User: Which surface of Nob1, an endoribonuclease from Thermoplasmatales, does this nanobody cover?

Target: MFVIDTSAILSRRISIADDNYIFTPGVISEIKKGKLKIILDSVPLNIKMPGIDSINAVIKAANETGDLHVLSNVDIEVIAMAYEIHGIIISDDYAIQNVARHMHIKYEGADLKTIDKKLKWRYRCTGCRRVYNDYIETCPVCGHKTKRFTYK

Starting nanobody: QVQLQESGGGLVQPGGSLRLSCAASGFTISEYPMSWVRQAPGEGREWVSSIIAGDGSALYDDSVKGRFTIARDNVKNTLYLLMDSLKSDDTAVYYCTTVLGRGSSRGREDVWGQGTQVTVSS

The two are predicted to dock like this:
């Protein structure tokens, strides 16, 4: 399971409807208007709130790393959710990543290149359903586009 | 009781057309934003299109823009997805969705239909 920060949603690198992604209430609340808000209000999402013990653990860890003052309450919520469920954080924020590393929480950047280093992304032809282990935009057999997917 | 029921899926050749229907009961669809979401086997869910509450303005994913049209019949309380120029990439189970409540994450009530299969194959 992946825990998604606000910047990853805004970058449009994440399919919001994907059920492998977990959002915290704080992340959802930061998106207040525009087309993205409309989509979030009409698509079921996997929204979870971390418990207070997980939040307190993150606050302690962030204080130890010296990052506490640069992390928002929403950032702490994201790290705490991933701590609680043993999830993977999706974020490009260095302070989030630094606290996650200190707590032995796995993390990936929202950039496709960074995600590919930690996830084994595979690509399926949308026509013939052949699977390729490396990025290929167009299937060499049938000429249809490939779509990205991941193993659990 | 709140319900969404999709219909109109089927097997179609590339370049073909289908109209999906989503009958809603237990709430008034014009009062909520409504969405179509699709999922192919072994893949994550993909947002397709949304229609705004009230005025009926539409939003589309770039992959379907110009080919798909979302529409709402407020008298029949039914949402539609008109699909033209279908490609094999469009093969998926299509769901209509909404979220009832105040729009805050704490008050959200997720509503899914059962899905309807669309298969585009030559």
């Amino acid at each position: 399971m992946f825990v998604i920060d606000t910047s990853a949603i805004l970058s449009r690198r994440i399919s919001i409807a994907d059920d492998n992604y977990i959002f915290t209430p704080g992340v959802i609340s930061e998106i207040k208007k525009g087309k993205l808000k409309i989509i979030l209000d009409s698509v079921p999402l996997n929204i979870k709130m971390p418990g207070i013990d997980s939040i307190n653990a993150v606050i302690k860890a962030a204080n130890e790393t010296g990052d506490l003052h640069v992390l928002s309450n929403v950032d702490i919520e994201v790290i705490a959710m991933a701590y609680e469920i043993h999830g993977i954080i999706i974020s490009d924020d260095y302070a989030i990543q630094n606290v996650a590393r200190h707590m032995h929480i796995k993390y990936e950047g929202a950039d496709l290149k960074t995600i590919d280093k930690k996830l084994k992304w595979r690509y399926r032809c949308t026509g013939c359903r052949r699977v390729y282990n490396d990025y290929i935009e167009t299937c060499p057999v049938c000429g249809h586009k490939t779509k990205r997917f991941t193993y659990k | 009781q709140v319900q969404l029921q999709e219909s109109g899926g089927g097997l179609v050749q590339p370049g073909g057309s289908l109209r999906l229907s989503c009958a809603a009961s237990g709430f008034t669809i014009s009062e909520y934003p409504m969405s179509w979401v699709r999922q192919a086997p072994g893949e994550g869910r993909e947002w397709v299109s949304s229609i705004i509450a009230g005025d009926g303005s539409a939003l589309y994913d770039d992959s379907v823009k110009g080919r798909f049209t979302i529409a709402r019949d407020n008298v029949k309380n039914t949402l539609y997805l008109l699909m033209d120029s279908l490609k094999s990439d469009d093969t998926a189970v299509y769901y209509c969705t909404t979220v009832l409540g105040r729009g805050s994450s704490r008050g959200r009530e997720d509503v899914w239909g059962q899905g309807t299969q669309v298969t585009v194959s030559s």

Reply: Mainly a helix and the following loop, from target Lys35 to Ile47, plus a loop around target Ala17. Numbering is sequential along each chain, with no antibody scheme. All structures and outcomes here are computed predictions, not measurements.

User: What does Pro33Tyr do in the binder's CDR1?

Reply: Pro33 rests against target Asp41 and Ser42. The design is a poorer predicted binder than its parent, the best design so far, which is replaced only when a change improves on it. No reliable pose emerges, perhaps because the ring is too large to fit beside the helix.

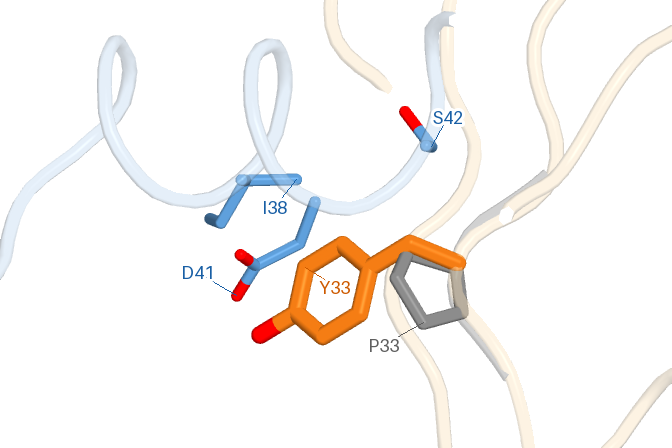
Pro33Tyr overlaid on the parent's pose near target Ile38, Asp41 and Ser42, with the old side chain gray, the new one orange and target residues blue. The close-ups each come from a single predicted structure, whose polar contacts are dashed; only those that persist from model to model count as bonds in the text.

User: And Pro33Gly?

Reply: This removes the same proline from target Asp41 and Ser42. Predicted affinity increases greatly, and the design becomes the parent. Glycine only grazes Ser42, so the benefit may come from relieved crowding or a freer backbone.

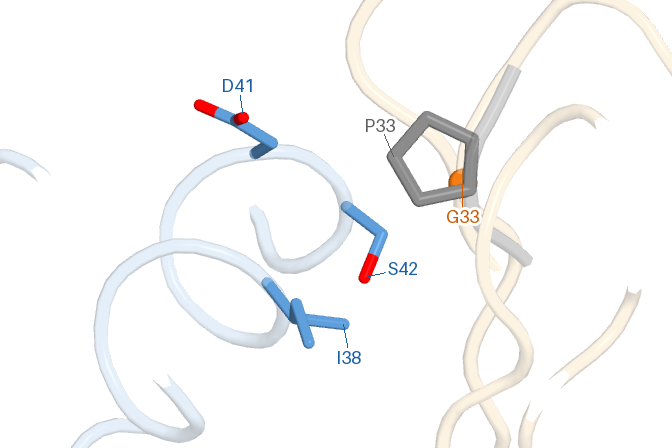
Pro33Gly with target Ile38, Asp41 and Ser42.

User: What about Thr98Asp in CDR3?

Reply: Thr98 lightly brushes target Ser42 and Pro44. The change brings a large predicted loss. The binder cannot be placed with confidence, possibly because a partly buried charge is costly or disturbs the base of CDR3.

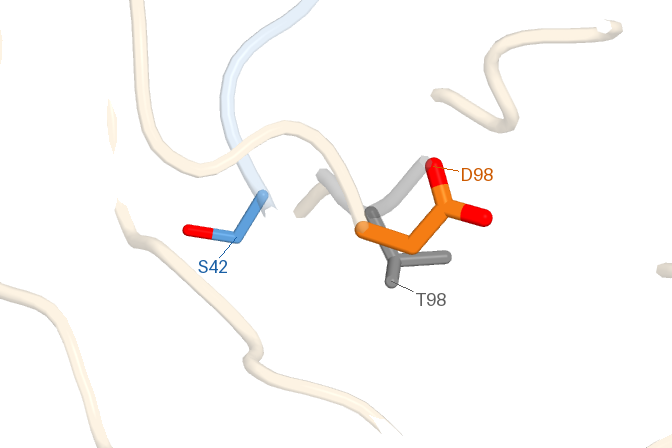
Thr98Asp overlaid on the parent's pose, with target Ser42.

User: How does Ile52Arg fare in CDR2?

Reply: Ile52 lies against target Ile38. The change is predicted to be neutral, so the parent stays. Arginine keeps that contact, and binder Leu59 gains one with target Ile39. The hydrocarbon stem of arginine may stand in for isoleucine.

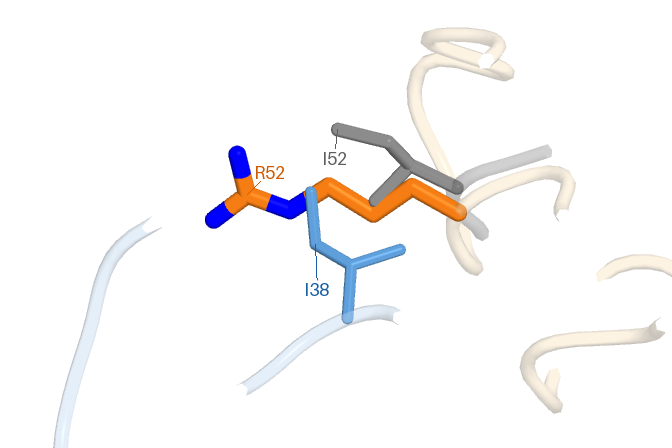
Ile52Arg with target Ile38.

User: And nearby, Ser50Tyr?

Reply: Ser50 just reaches target Ile38, Ile39 and Ser42. This design scores far below the parent and has no dependable pose. The serine probably occupies a gap too narrow for a ring.

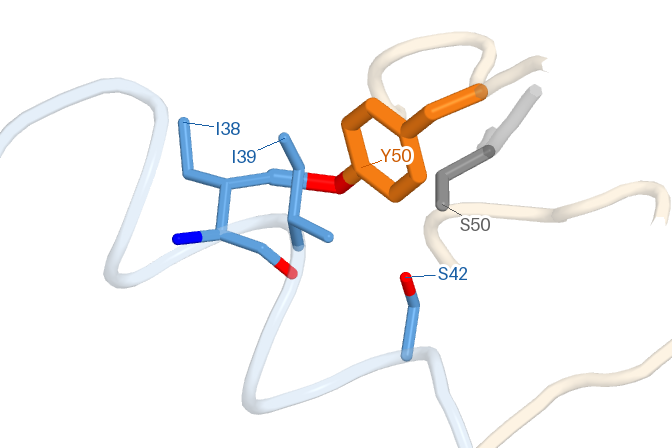
Ser50Tyr with target Ile38, Ile39 and Ser42.

User: What happens with Gly101Arg in CDR3?

Reply: Gly101 has no consistent contact with the target. The design is a better predicted binder, and the change is carried forward. Arg101 forms a salt bridge with target Asp41, which seems to outweigh repulsion from target Lys37 nearby.

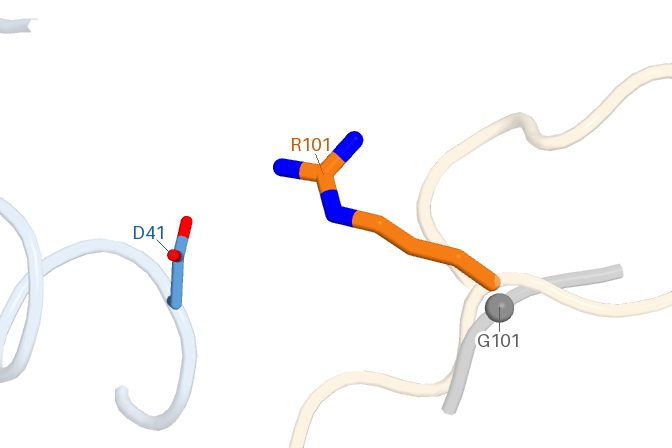
Gly101Arg with target Asp41.

User: Further along that loop, Arg108Phe?

Reply: Arg108 hydrogen-bonds to the backbone of target Leu40 and Val43 and leans on target Leu45 and Ile47. The change is predicted to be strongly deleterious, leaving no convincing pose. Phenylalanine offers hydrophobic surface but cannot donate those hydrogen bonds, which likely explains the loss.

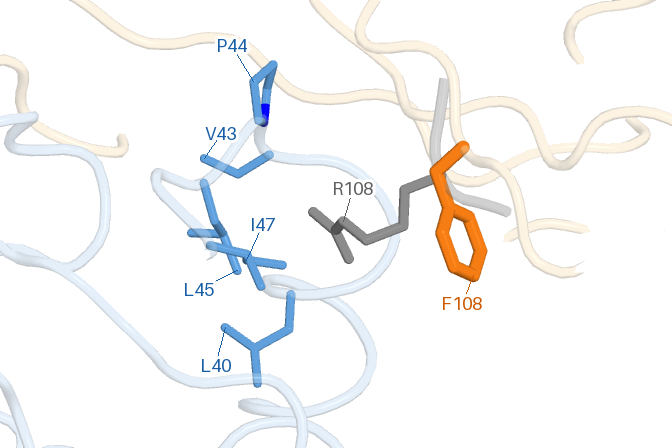
Arg108Phe overlaid on the parent's pose, with target Leu40, Val43, Pro44, Leu45 and Ile47.

User: What does Ser35Gln do in CDR1?

Reply: Ser35 sits against target Ser42 and hydrogen-bonds to it. Predicted affinity decreases sharply, and the pose becomes uncertain. Glutamine can also form hydrogen bonds, but is probably too long for so close a partner.

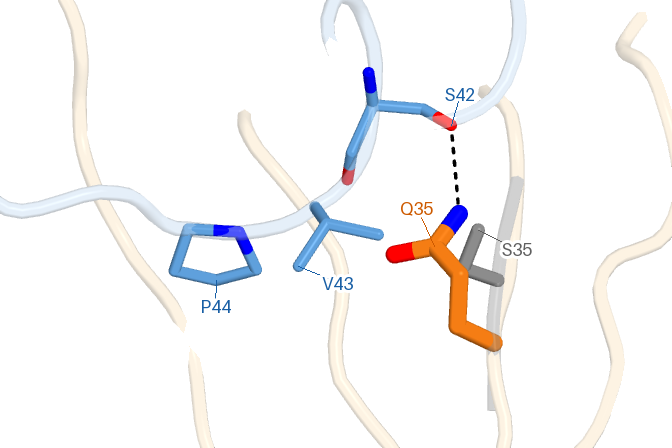
Ser35Gln with target Ser42, Val43 and Pro44.

User: How about Ile52Asp?

Reply: The parent's Ile52 still touches target Ile38. This design scores above the parent and takes its place. Asp52 keeps the contact, binder Trp47 gains a backbone hydrogen bond to target Ser15, and binder Leu59 reaches target Ile39, while binder Ser88 leaves target Arg129. A negative charge may suit this lysine-bearing helix, though no salt bridge appears.

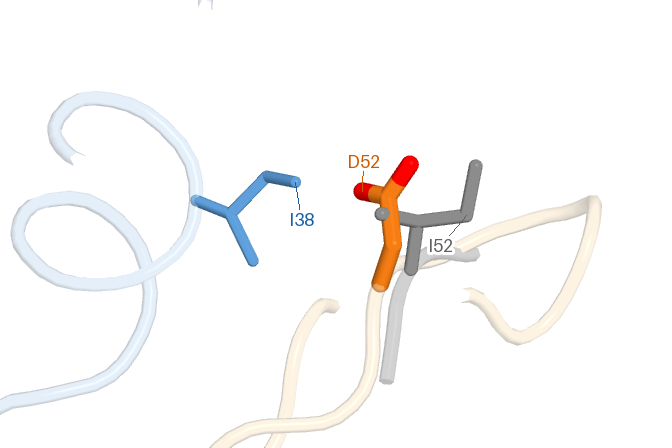
Ile52Asp with target Ile38.

User: And Gly33Asp?

Reply: Gly33 has only a glancing contact with target Ser42. The result is a predicted loss. Asp33 meets target Ile38, and binder Thr98 gains a backbone hydrogen bond with target Ser42, but the new carboxylate lies near target Asp41. Repulsion probably adds to the cost of having any side chain here.

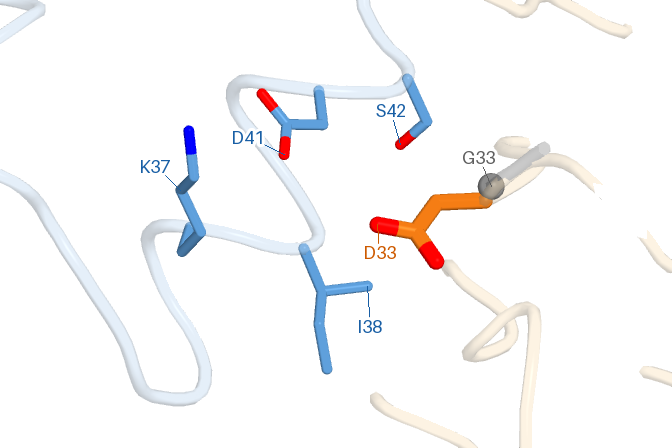
Gly33Asp with target Lys37, Ile38, Asp41 and Ser42.

User: What comes of Asp52Leu?

Reply: Asp52 rests on target Ile38. With leucine, predicted affinity decreases. That contact persists, but binder Trp47 loses its bond to target Ser15, and binder Arg45 its packing against target Asp19. The cause may be a small shift of the whole binder.

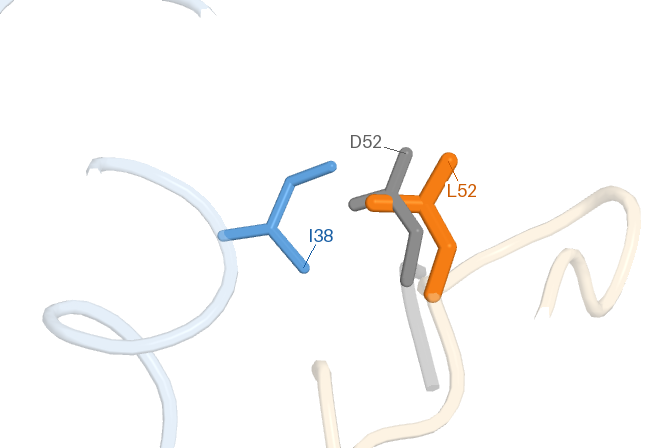
Asp52Leu with target Ile38.

User: What about Arg101Glu?

Reply: Arg101 pairs with target Asp41, close to target Lys37. The design scores below the parent. Glutamate replaces the salt bridge with a like charge beside Asp41, and binder Trp47 loses its bond to target Ser15. Together with the glycine result, this suggests that Asp41 sets the preferred charge more than Lys37 does.

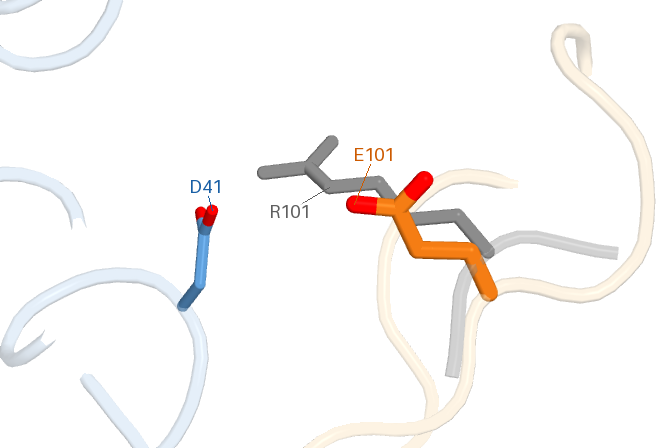
Arg101Glu with target Asp41.

User: And Ser50Arg?

Reply: Ser50 skims target Ile38, Ile39 and Ser42. The design is a much poorer predicted binder, without a trustworthy pose. Arginine and tyrosine differ in chemistry but share bulk, so lack of room is the likely problem.

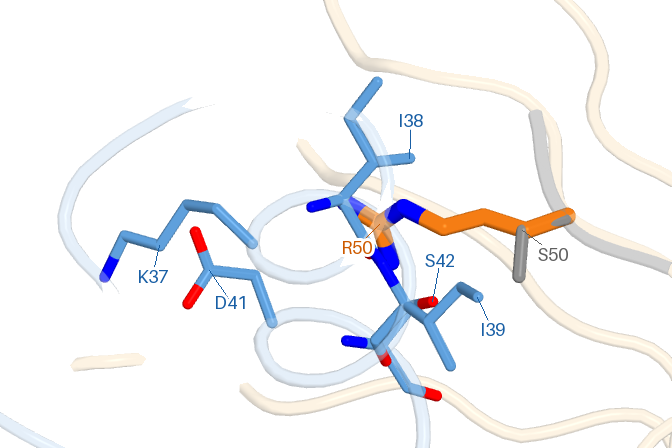
Ser50Arg overlaid on the parent's pose, with target Lys37, Ile38, Ile39, Asp41 and Ser42.

User: How does Asp110Tyr fare in CDR3?

Reply: Asp110 lies against target Pro44. The change is predicted to be deleterious. Tyrosine keeps that contact, reaches target Leu45 and hydrogen-bonds to its backbone. However, binder Arg108 loses its hold on target Val43 and Leu45 and sits near the like charge of target Lys37. Displacing the arginine apparently costs more than the ring adds.

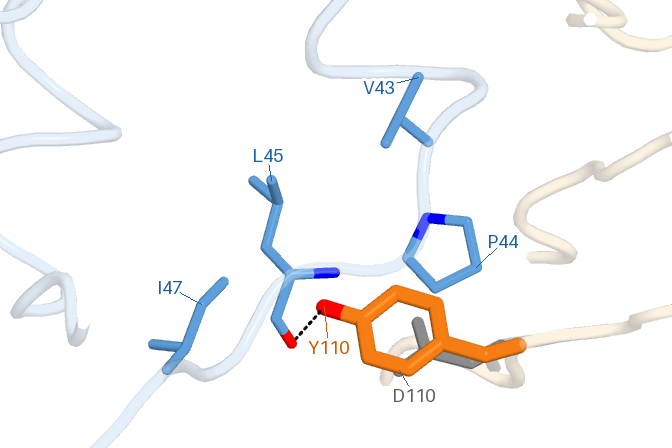
Asp110Tyr with target Val43, Pro44, Leu45 and Ile47.

User: What does Arg108Tyr do?

Reply: Arg108 bonds to the backbone of target Leu40 and Val43 while touching target Leu45 and Ile47. The predicted loss is large, and no clear pose is found. A hydroxyl on a rigid ring seemingly cannot replace arginine's reach and multiple hydrogen-bond donors.

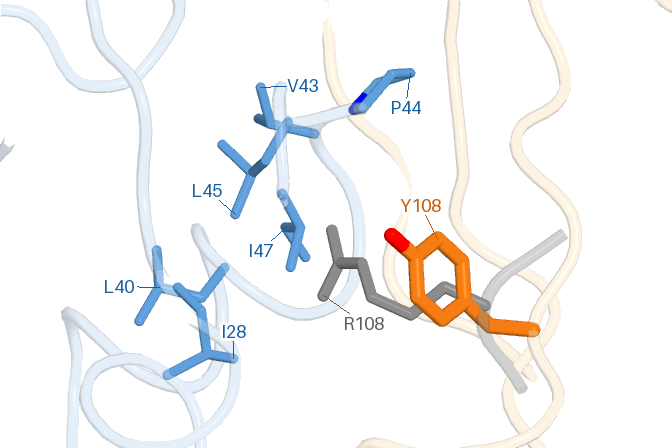
Arg108Tyr overlaid on the parent's pose, with target Ile28, Leu40, Val43, Pro44, Leu45 and Ile47.

User: And Asp52Met?

Reply: Asp52 contacts target Ile38. Methionine makes a poorer predicted binder. It also touches Ile38, but the bond from binder Trp47 to target Ser15 disappears, as with leucine. Every residue tried here meets Ile38, so that contact does not explain the preference for aspartate.

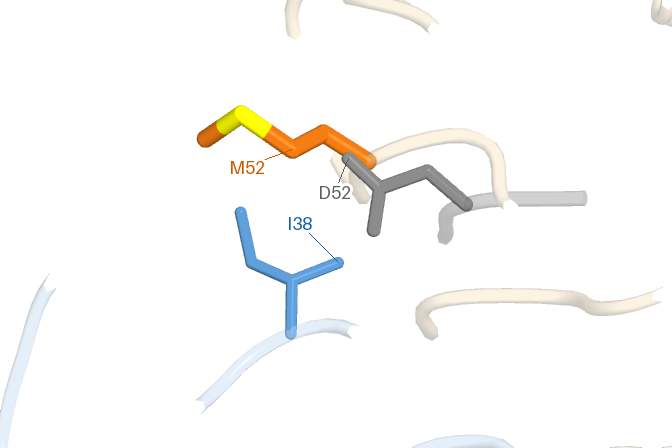
Asp52Met with target Ile38.

User: What happens with Val99Lys in CDR3?

Reply: Val99 nestles against target Asp41, Ser42 and Val43. Predicted affinity decreases. Lysine keeps these contacts, adds target Pro44 and hydrogen-bonds to the backbone of target Leu40 and Val43. Binder Arg108 loses those very bonds, along with its contact with target Leu45, so lysine appears to compete for a site that arginine fills better.

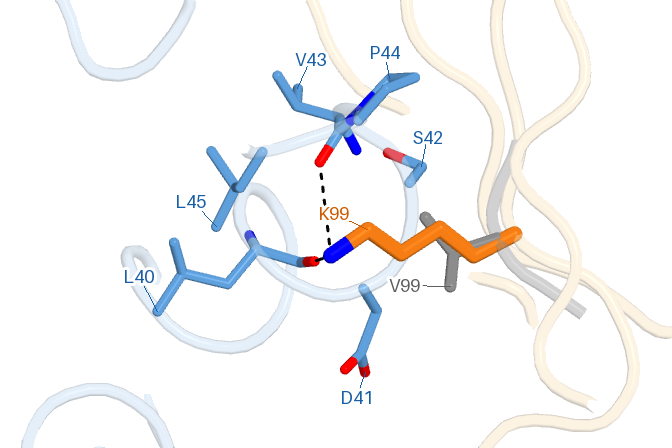
Val99Lys with target Leu40, Asp41, Ser42, Val43, Pro44 and Leu45.

User: How about Asp110Met?

Reply: Asp110 touches target Pro44. The design scores below the parent. Methionine covers target Pro44 and Leu45, but binder Arg108 loses its bond to target Val43. Binder Trp47 also loses its bond to target Ser15, and binder Arg45 its packing against target Asp19. As with tyrosine, a larger neighbor probably unsettles Arg108.

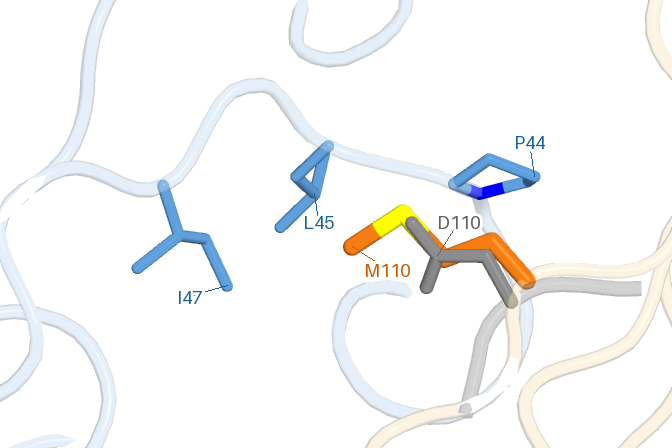
Asp110Met with target Pro44, Leu45 and Ile47.

User: Which design is best overall?

Reply: Pro33Gly/Ile52Asp/Gly101Arg, a far better predicted binder than the start, with a confidently modelled interface.

Its sequence: QVQLQESGGGLVQPGGSLRLSCAASGFTISEYGMSWVRQAPGEGREWVSSIDAGDGSALYDDSVKGRFTIARDNVKNTLYLLMDSLKSDDTAVYYCTTVLRRGSSRGREDVWGQGTQVTVSS

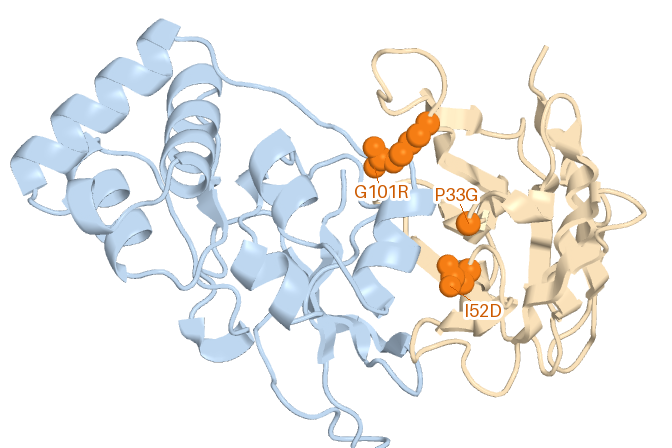
The whole final complex, with the target pale blue, the binder pale orange and side chains that differ from the start as orange spheres.

User: What does this target want from a binder?

Reply: The predictions favor small binder residues facing the helix: glycine at 33, serine at 50, and serine at 35 to hydrogen-bond with target Ser42. They favor arginine at 108 to engage the backbone where the helix ends, arginine at 101 to pair with target Asp41, and, for less clear reasons, aspartate at 52.

Around these, the modelled interface is largely hydrophobic. Binder Trp47 and Leu59 cover target Ile39, binder Val37 and Val99 meet target Val43, and binder Thr97 and Trp112 rest on target Pro44, though of these only Val99 is varied.

The predictions argue against bulk at binder positions 33, 35 and 50, negative charge at 33, 98 and 101, and aromatic rings at 108. They also favor keeping Val99 and Asp110, since longer side chains there gain contacts of their own at the expense of Arg108.